# Swapping residues in a minibinder against a TonB C-terminal domain-containing protein

The target is a TonB C-terminal domain-containing protein from an unclassified Sphingomonas.

Target sequence: MGLLLLLAQAALPVLQAVPATPPAIEALPPADWSMLSDLHFRRRPPAAPEMSQFVKAEVAAGRCAASRQSDGQLILRIDLAVRSSPGGQVRRIVPRAIDCPTVEQFAAGLVSRMARDNIDTGGAIGEQWYRVGMTFAWTE

Starting binder: MSEEDEELSDLFRFLAEHGSEEQFEKFIFFYLKQFKDIKELERLEKIFKKGFKKKIKKTKDKKKKRIYKKKLKYFLKRVKKVKKKLKKKQ

The two are predicted to dock like this:
């Protein structure tokens, strides 16, 4: 009895996802980020190698995974999707989920600061999503 | 409220609820090092201070309330140190 009642309620969200909705999903980035334009900064953000020390601590604690380079250097790369107006105003930042919420939020905060008044959309006509990558690197 | 304020509010909510006091302190320590403008640092301070005070007032769990108070105390102390460093450079 109770299982059949839940099926009626659960079906409503799936029906709302049917393709009859408008194609523009502007609140969330597309699932495939390979089609996103690269985010370009007007002023190159200064190098901040000390920021990798937070990521190093999260990896050492077992909360994040890093890749080891052939030279023994450890790296963590994270991509972020940034929605920007044509004038370069940040509307939304969504970090790639890499199973490391602290580094995801740290990277989002860093990009937010780097992007303030600093996005070059290259004459974009409307709001759109862009891709930006961050690489953290350290030695043990 | 600007999109930037919404982003800072979202960051506050994440940091207030997630991680130990030690994780929060490490995050704040490194995150604040990127600030070069005292006005932008004060914008962050205003949002976080307001958010923590609201959480402290609304929280009934004594253990969570204690953690919020410790996080706020560390945050404000760290902001003060970074402001002092930025004023010496200006």
């Amino acid at each position: 009895m109770g299982l059949l009642l839940l099926l009626a309620q659960a079906a409503l969200p799936v029906l709302q996802a049917v393709p009859a909705t408008p194609p523009a999903i502007e609140a969330l980035p597309p699932a495939d980020w390979s089609m996103l334009s690269d985010l370009h900064f007007r002023r190159r953000p200064p190098a901040a190698p000390e920021m990798s020390q937070f990521v190093k601590a999260e990896v050492a604690a077992g909360r994040c995974a890093a890749s080891r380079q052939s030279d023994g250097q450890l790296i963590l790369r994270i991509d972020l999707a940034v929605r920007s107006s044509p004038g370069g105003q940040v509307r939304r930042i969504v970090p790639r989920a890499i199973d490391c919420p602290t580094v995801e939020q740290f990277a989002a905060g860093l990009v937010s600061r780097m992007a303030r008044d600093n996005i070059d959309t290259g004459g974009a006509i409307g709001e759109q999503w862009y891709r930006v990558g961050m690489t953290f690197a350290w030695t043990e | 409220m600007s999109e930037e304020d919404e982003e800072l509010s979202d960051l506050f909510r994440f940091l207030a609820e997630h991680g130990s006091e030690e994780q929060f302190e490490k995050f704040i320590f490194f995150y604040l090092k990127q600030f070069k403008d005292i006005k932008e640092l004060e914008r962050l301070e205003k949002i976080f201070k307001k958010g923590f005070k609201k959480k402290i007032k609304k929280t009934k769990d004594k253990k969570k309330k204690r953690i919020y108070k410790k996080k706020l105390k560390y945050f404000l102390k760290r902001v003060k140190k970074v402001k002092k460093k930025l004023k010496k450079k200006q």

Every structure and every change in binding described here was predicted by computation, and none was checked by measurement.

## Step 1: E7D

The binder's E7, in helix 1, formed a hydrogen bond with target S112. With aspartate there, the predicted interaction suffered badly compared with the starting design, the first reference.

D7 only grazed target V90 and S112, and the salt bridge from binder E3 to target R91 disappeared. Aspartate keeps the charge but is one carbon shorter, perhaps too short for the hydrogen bond.

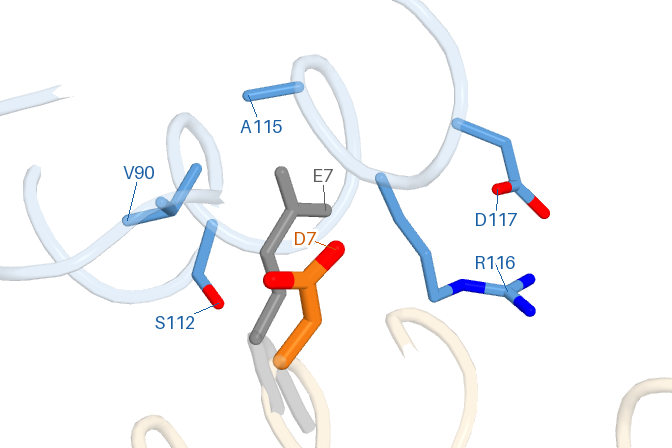
E7D near target V90, S112 and R116, with the old side chain in gray, the new one in orange and target residues in blue. Each close-up shows one of several predicted models, with close polar atoms joined by dashes; the text goes by what most predictions agree on, which may be fewer bonds.

## Step 2: E3D/F35W

Both binder residues sat in loops: E3 formed a salt bridge with target R91, and F35 lay against target R113. Against the reference, E3D/F35W lost heavily on predicted affinity.

No reliable bound arrangement emerged. The shorter acid or the larger ring could have been responsible.

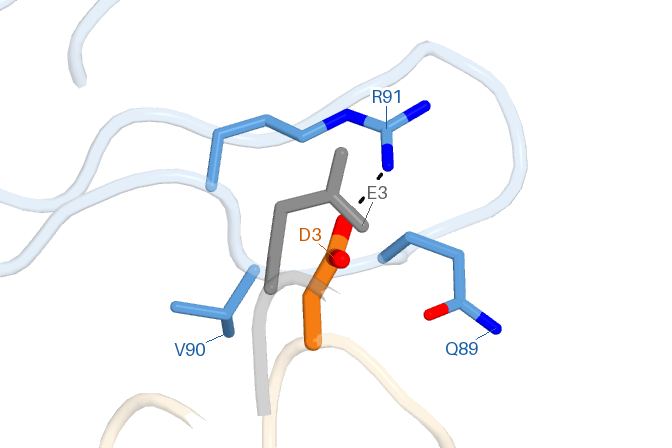
E3D beside target Q89, V90 and R91.

## Step 3: E7L

This swap replaced the binder's hydrogen-bonding partner for target S112 with a hydrophobic side chain. Here's what E7L did: it left predicted affinity about unchanged, so the reference stayed.

L7 settled against target V90, while binder Q34 lost contact with target L110. Nonpolar packing apparently could substitute for the hydrogen bond.

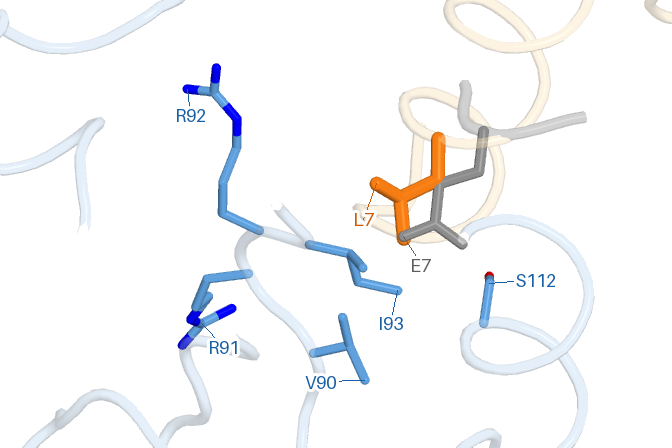
E7L with target V90, I93 and S112.

## Step 4: K26T/F30W

In the binder's helix 2, K26 touched target F54, and F30 nestled against target Q53, F54 and F106. The K26T/F30W variant was expected to bind far less tightly than the reference.

The complex could not be modelled with confidence. Both swaps reshaped the surface facing target F54, so this step could not separate their effects.

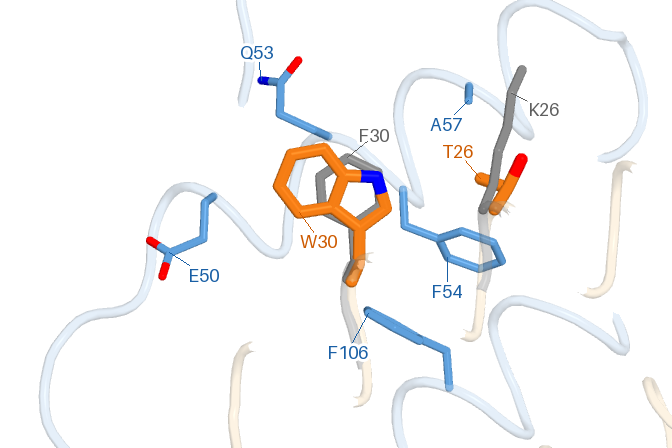
K26T/F30W near target Q53, F54 and F106.

## Step 5: E3I/F14I

Binder E3 paired with target R91, while F14 in helix 1 covered target P101, T102 and Q105. All told, E3I/F14I was predicted to bind much more weakly.

The variant found no convincing placement. It had given up a charge and a flat aromatic ring together, and either might have mattered.

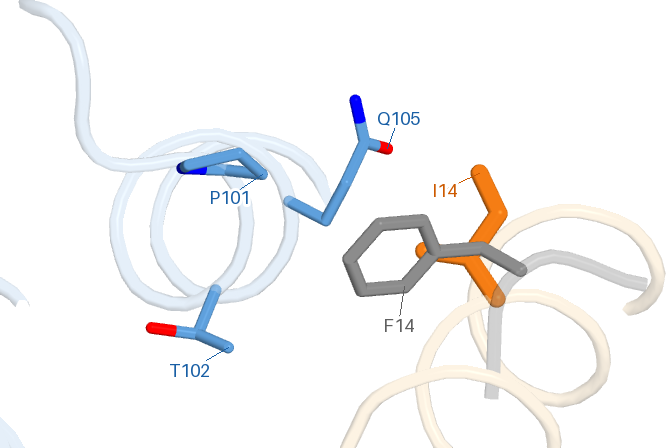
F14I beside target P101, T102 and Q105.

## Step 6: F30W

This time only binder F30 changed, at its site against target Q53, F54 and F106. For the binder carrying F30W, the modelled association was strongly disfavored relative to the reference.

There was no dependable pose to inspect. Tryptophan's fused rings were probably too bulky here, which alone could account for step 4.

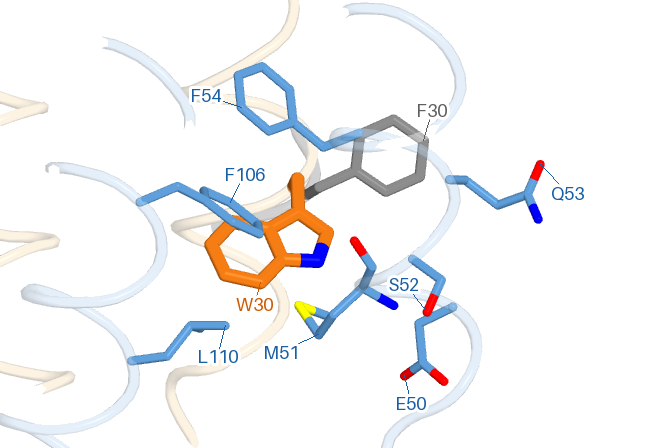
F30W among target Q53, F54 and F106.

## Step 7: E4W/Q23D

Binder E4, in the N-terminal loop, made a salt bridge with target R116, and Q23 in helix 2 rested on target R63. The predicted interaction suffered severely with E4W/Q23D.

An aspartate near an arginine looks attractive on paper, but no trustworthy complex resulted. Losing the E4 charge was another possible cause, and neither swap was tried alone.

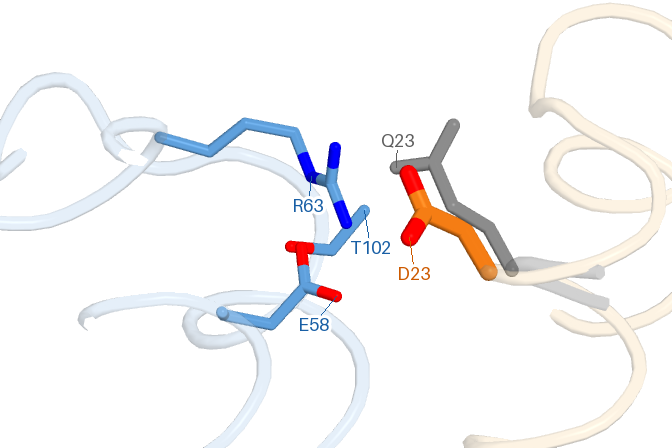
Q23D near target E58, R63 and T102.

## Step 8: S20N/E40D

Binder S20, a loop residue, had no lasting target contact. E40 in helix 3 packed against target R113 and R116 and formed salt bridges with them. Against the reference, S20N/E40D won on predicted affinity and became the new reference.

D40 kept the salt bridges without the packing, and N20 stayed uninvolved. Binder F30 and K33 gained contact with target M51, and binder H18 with target T102, while binder Q34 stopped packing against target R113. The shorter acid may have let the binder settle differently, though N20 could have contributed indirectly.

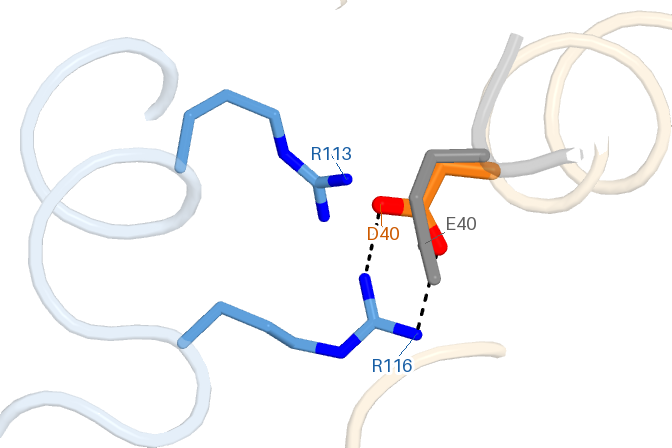
E40D with target R113 and R116.

## Step 9: D5E/K63N

Neither binder residue, D5 in the N-terminal loop or K63 in helix 4, touched the target consistently. Here's what D5E/K63N did: it lowered predicted affinity sharply.

No credible pose was found, and the contacts did not explain why.

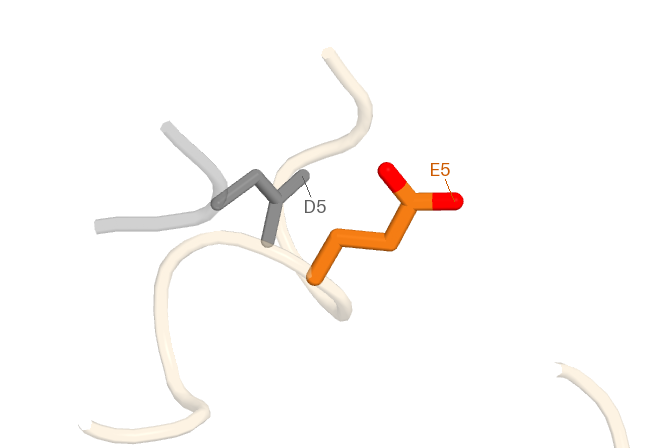
A close-up of the binder's D5E swap.

## Step 10: F14Q/K33E

Binder F14 lay over target P101, T102 and Q105, and K33 in helix 2 touched target M51. The F14Q/K33E variant was expected to bind much less tightly than the reference.

Its placement was unreliable. As in step 5, the ring at position 14 was gone, but the charge reversal at 33 was an equally plausible cause.

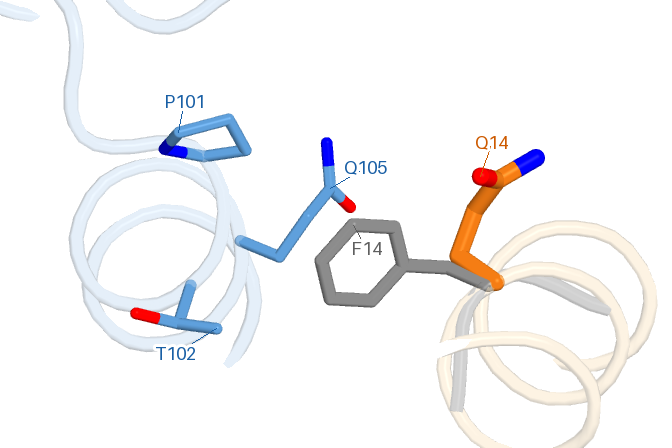
F14Q beside target P101, T102 and Q105.

## Step 11: E3L

The binder's E3 had been the salt-bridge partner of target R91. All told, E3L was predicted to bind far more weakly.

No well-defined complex emerged. Leucine cannot pair with arginine, but aspartate had also fared badly in a double swap, so charge was perhaps only part of the story. Changing E3 might have been enough to explain steps 2 and 5.

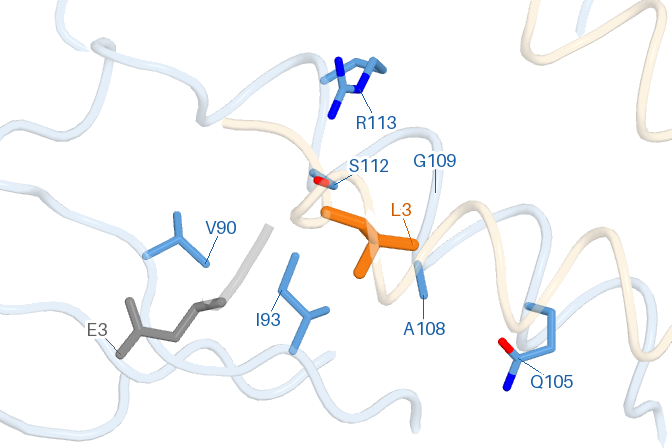
E3L with target V90, I93 and S112 among the residues drawn.

## Step 12: K26R

Binder K26 leaned on target F54, and this swap preserved its positive charge. For the binder carrying K26R, the computed association was heavily disfavored relative to the reference.

The bound arrangement was left uncertain. Arginine's broad tip may have fitted poorly where lysine's slim chain lay, with target R63 nearby.

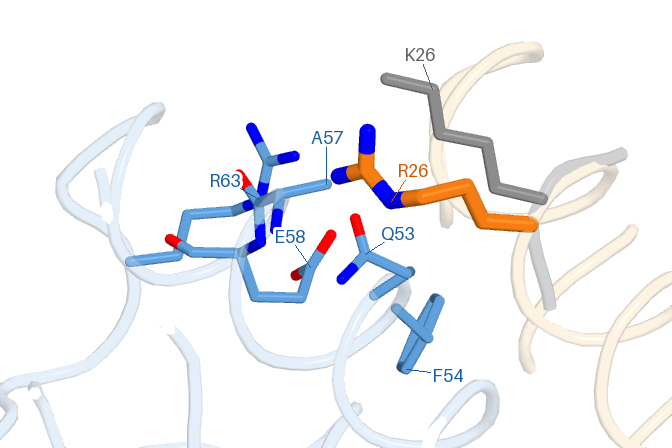
K26R near target F54, E58 and R63.

## Step 13: E7T/K36Y

Binder E7 hydrogen-bonded to target S112, while loop residue K36 had no regular partner. The predicted interaction suffered with E7T/K36Y, and the reference stayed.

T7 packed against target I93, A108 and S112, Y36 reached target P46, and binder Y31 gained a hydrogen bond to the backbone of target G109. However, the binder lost its E3 salt bridge and its E4 and H18 packing. This mixed exchange did not clearly explain the decline.

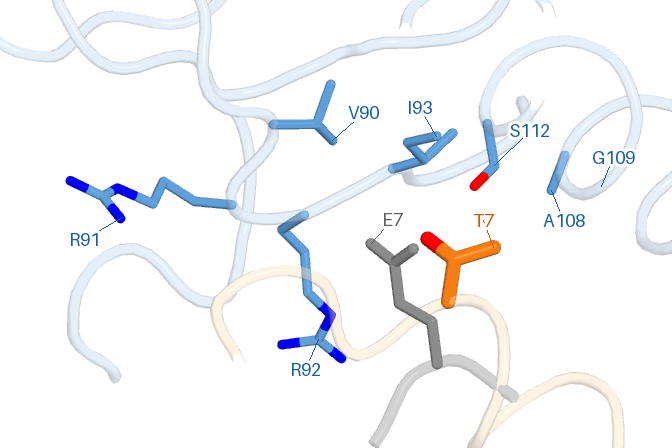
E7T with target I93, A108 and S112.

## Step 14: E7P/F30Y

Binder E7 still engaged target S112, and F30 touched target E50, M51, Q53, F54 and F106. Against the reference, E7P/F30Y won on predicted affinity and was carried forward.

P7 tucked against target V90, R91 and I93, and Y30 kept target Q53, F54 and F106. Binder D5 gained a salt bridge with target R116 and binder L11 met target Q105, although binder K26 came near the like-charged target R63.

The E3 salt bridge and the E4 and H18 packing vanished here too, so they were evidently dispensable in this setting. Proline may have suited the nonpolar patch and the start of helix 1, while tyrosine preserved a single-ring shape. Neither could take sole credit.

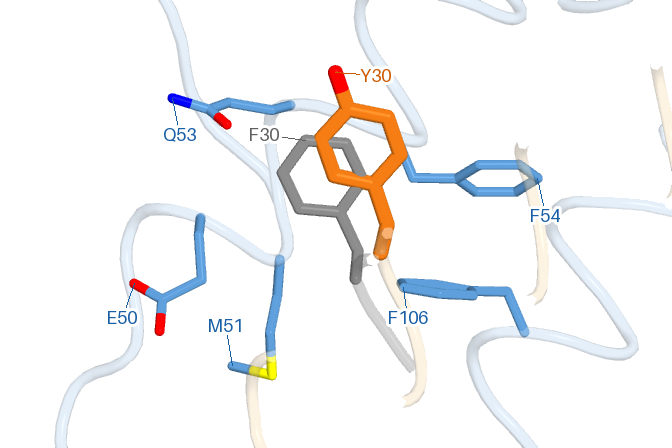
F30Y among target Q53, F54 and F106.

## Step 15: E6I/F27Y

Binder E6 in helix 1 only brushed target R91 and R92, whereas F27 in helix 2 pressed against target F54, Q105 and F106. Here's what E6I/F27Y did: it cut predicted affinity steeply.

No firm pose remained. There may have been no room for a hydroxyl at 27, or the acid near the target's arginines may have been missed.

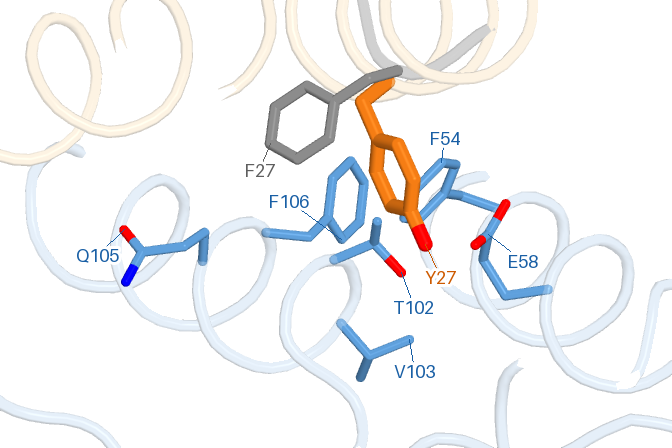
F27Y near target F54, Q105 and F106.

## Step 16: F14Y

This swap added just a hydroxyl to the binder ring covering target P101, T102 and Q105. The F14Y variant was expected to bind far less tightly than the reference.

The binder shifted, leaving Y14 without a stable contact. Binder P7 moved from target R91 and I93 to A108 and G109. Together with the earlier swaps at 14, this suggested a site closely matched to phenylalanine.

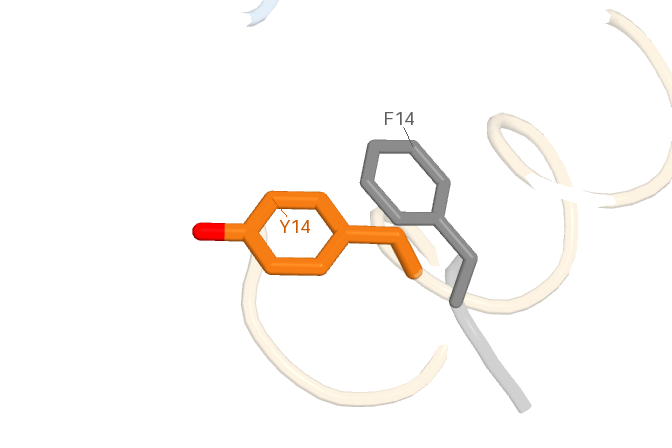
A close-up of the binder's F14Y swap.

## Step 17: Q34G

Binder Q34, at the end of helix 2, touched target M51, L110 and R113, and hydrogen-bonded to R113. All told, Q34G was predicted to bind more strongly and became the reference.

G34 made only glancing contact with target M51 and R113, but the backbone of binder Y31 gained a hydrogen bond to R113. Binder D40 lost its salt bridge to that arginine, and binder K33 left target E50. Removing the side chain may have let R113 settle against the end of the helix.

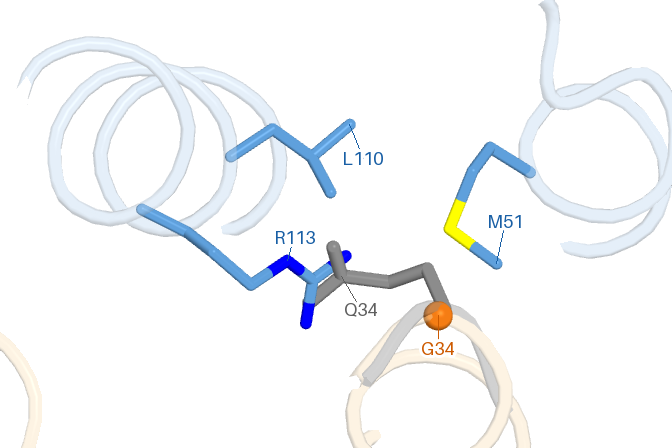
Q34G with target M51, L110 and R113.

## What this target wants from a binder

The best design carried E7P/S20N/F30Y/Q34G/E40D. It was predicted to bind far better than the start, with a confidently modelled interface.

Final binder: MSEEDEPLSDLFRFLAEHGNEEQFEKFIFYYLKGFKDIKDLERLEKIFKKGFKKKIKKTKDKKKKRIYKKKLKYFLKRVKKVKKKLKKKQ

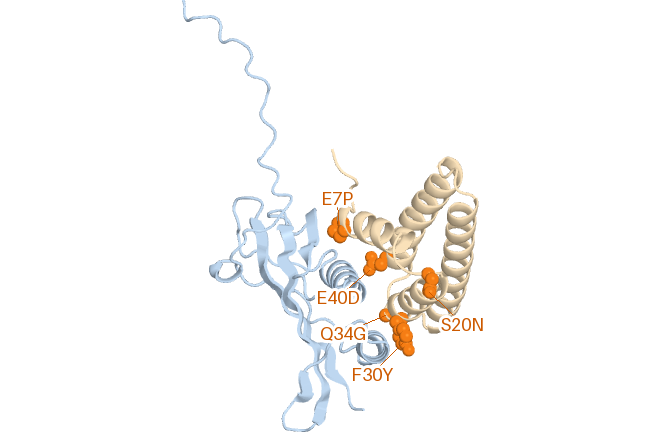
The final complex, with the target in pale blue, the binder in pale orange and side chains that differ from the start as orange spheres.

The predictions favored an aromatic core. Binder F14 covered target P101, T102 and Q105, binder F27 and Y30 met target F54 and F106, and binder Y31 packed against F106 and L110 while hydrogen-bonding to the backbone of target G109. Phenylalanine looked safest at 14 and 27, and position 30 accepted phenylalanine or tyrosine.

Around that core, the models placed acids opposite the target's arginines: binder D5 and D40 at R116, and binder E6 and D10 at R92. They favored keeping binder K26, which lay along target F54 and A57 and paired with target E58. Nonpolar proline or leucine was accommodated at binder position 7, and glycine was preferred to glutamine at 34, beside target R113.

The predictions argued against L3, D7, Y14, R26 and W30 in the binder, each of which fared badly as a single swap. Several were conservative changes, so the modelled interface appeared to need the right length and shape as well as the right chemistry.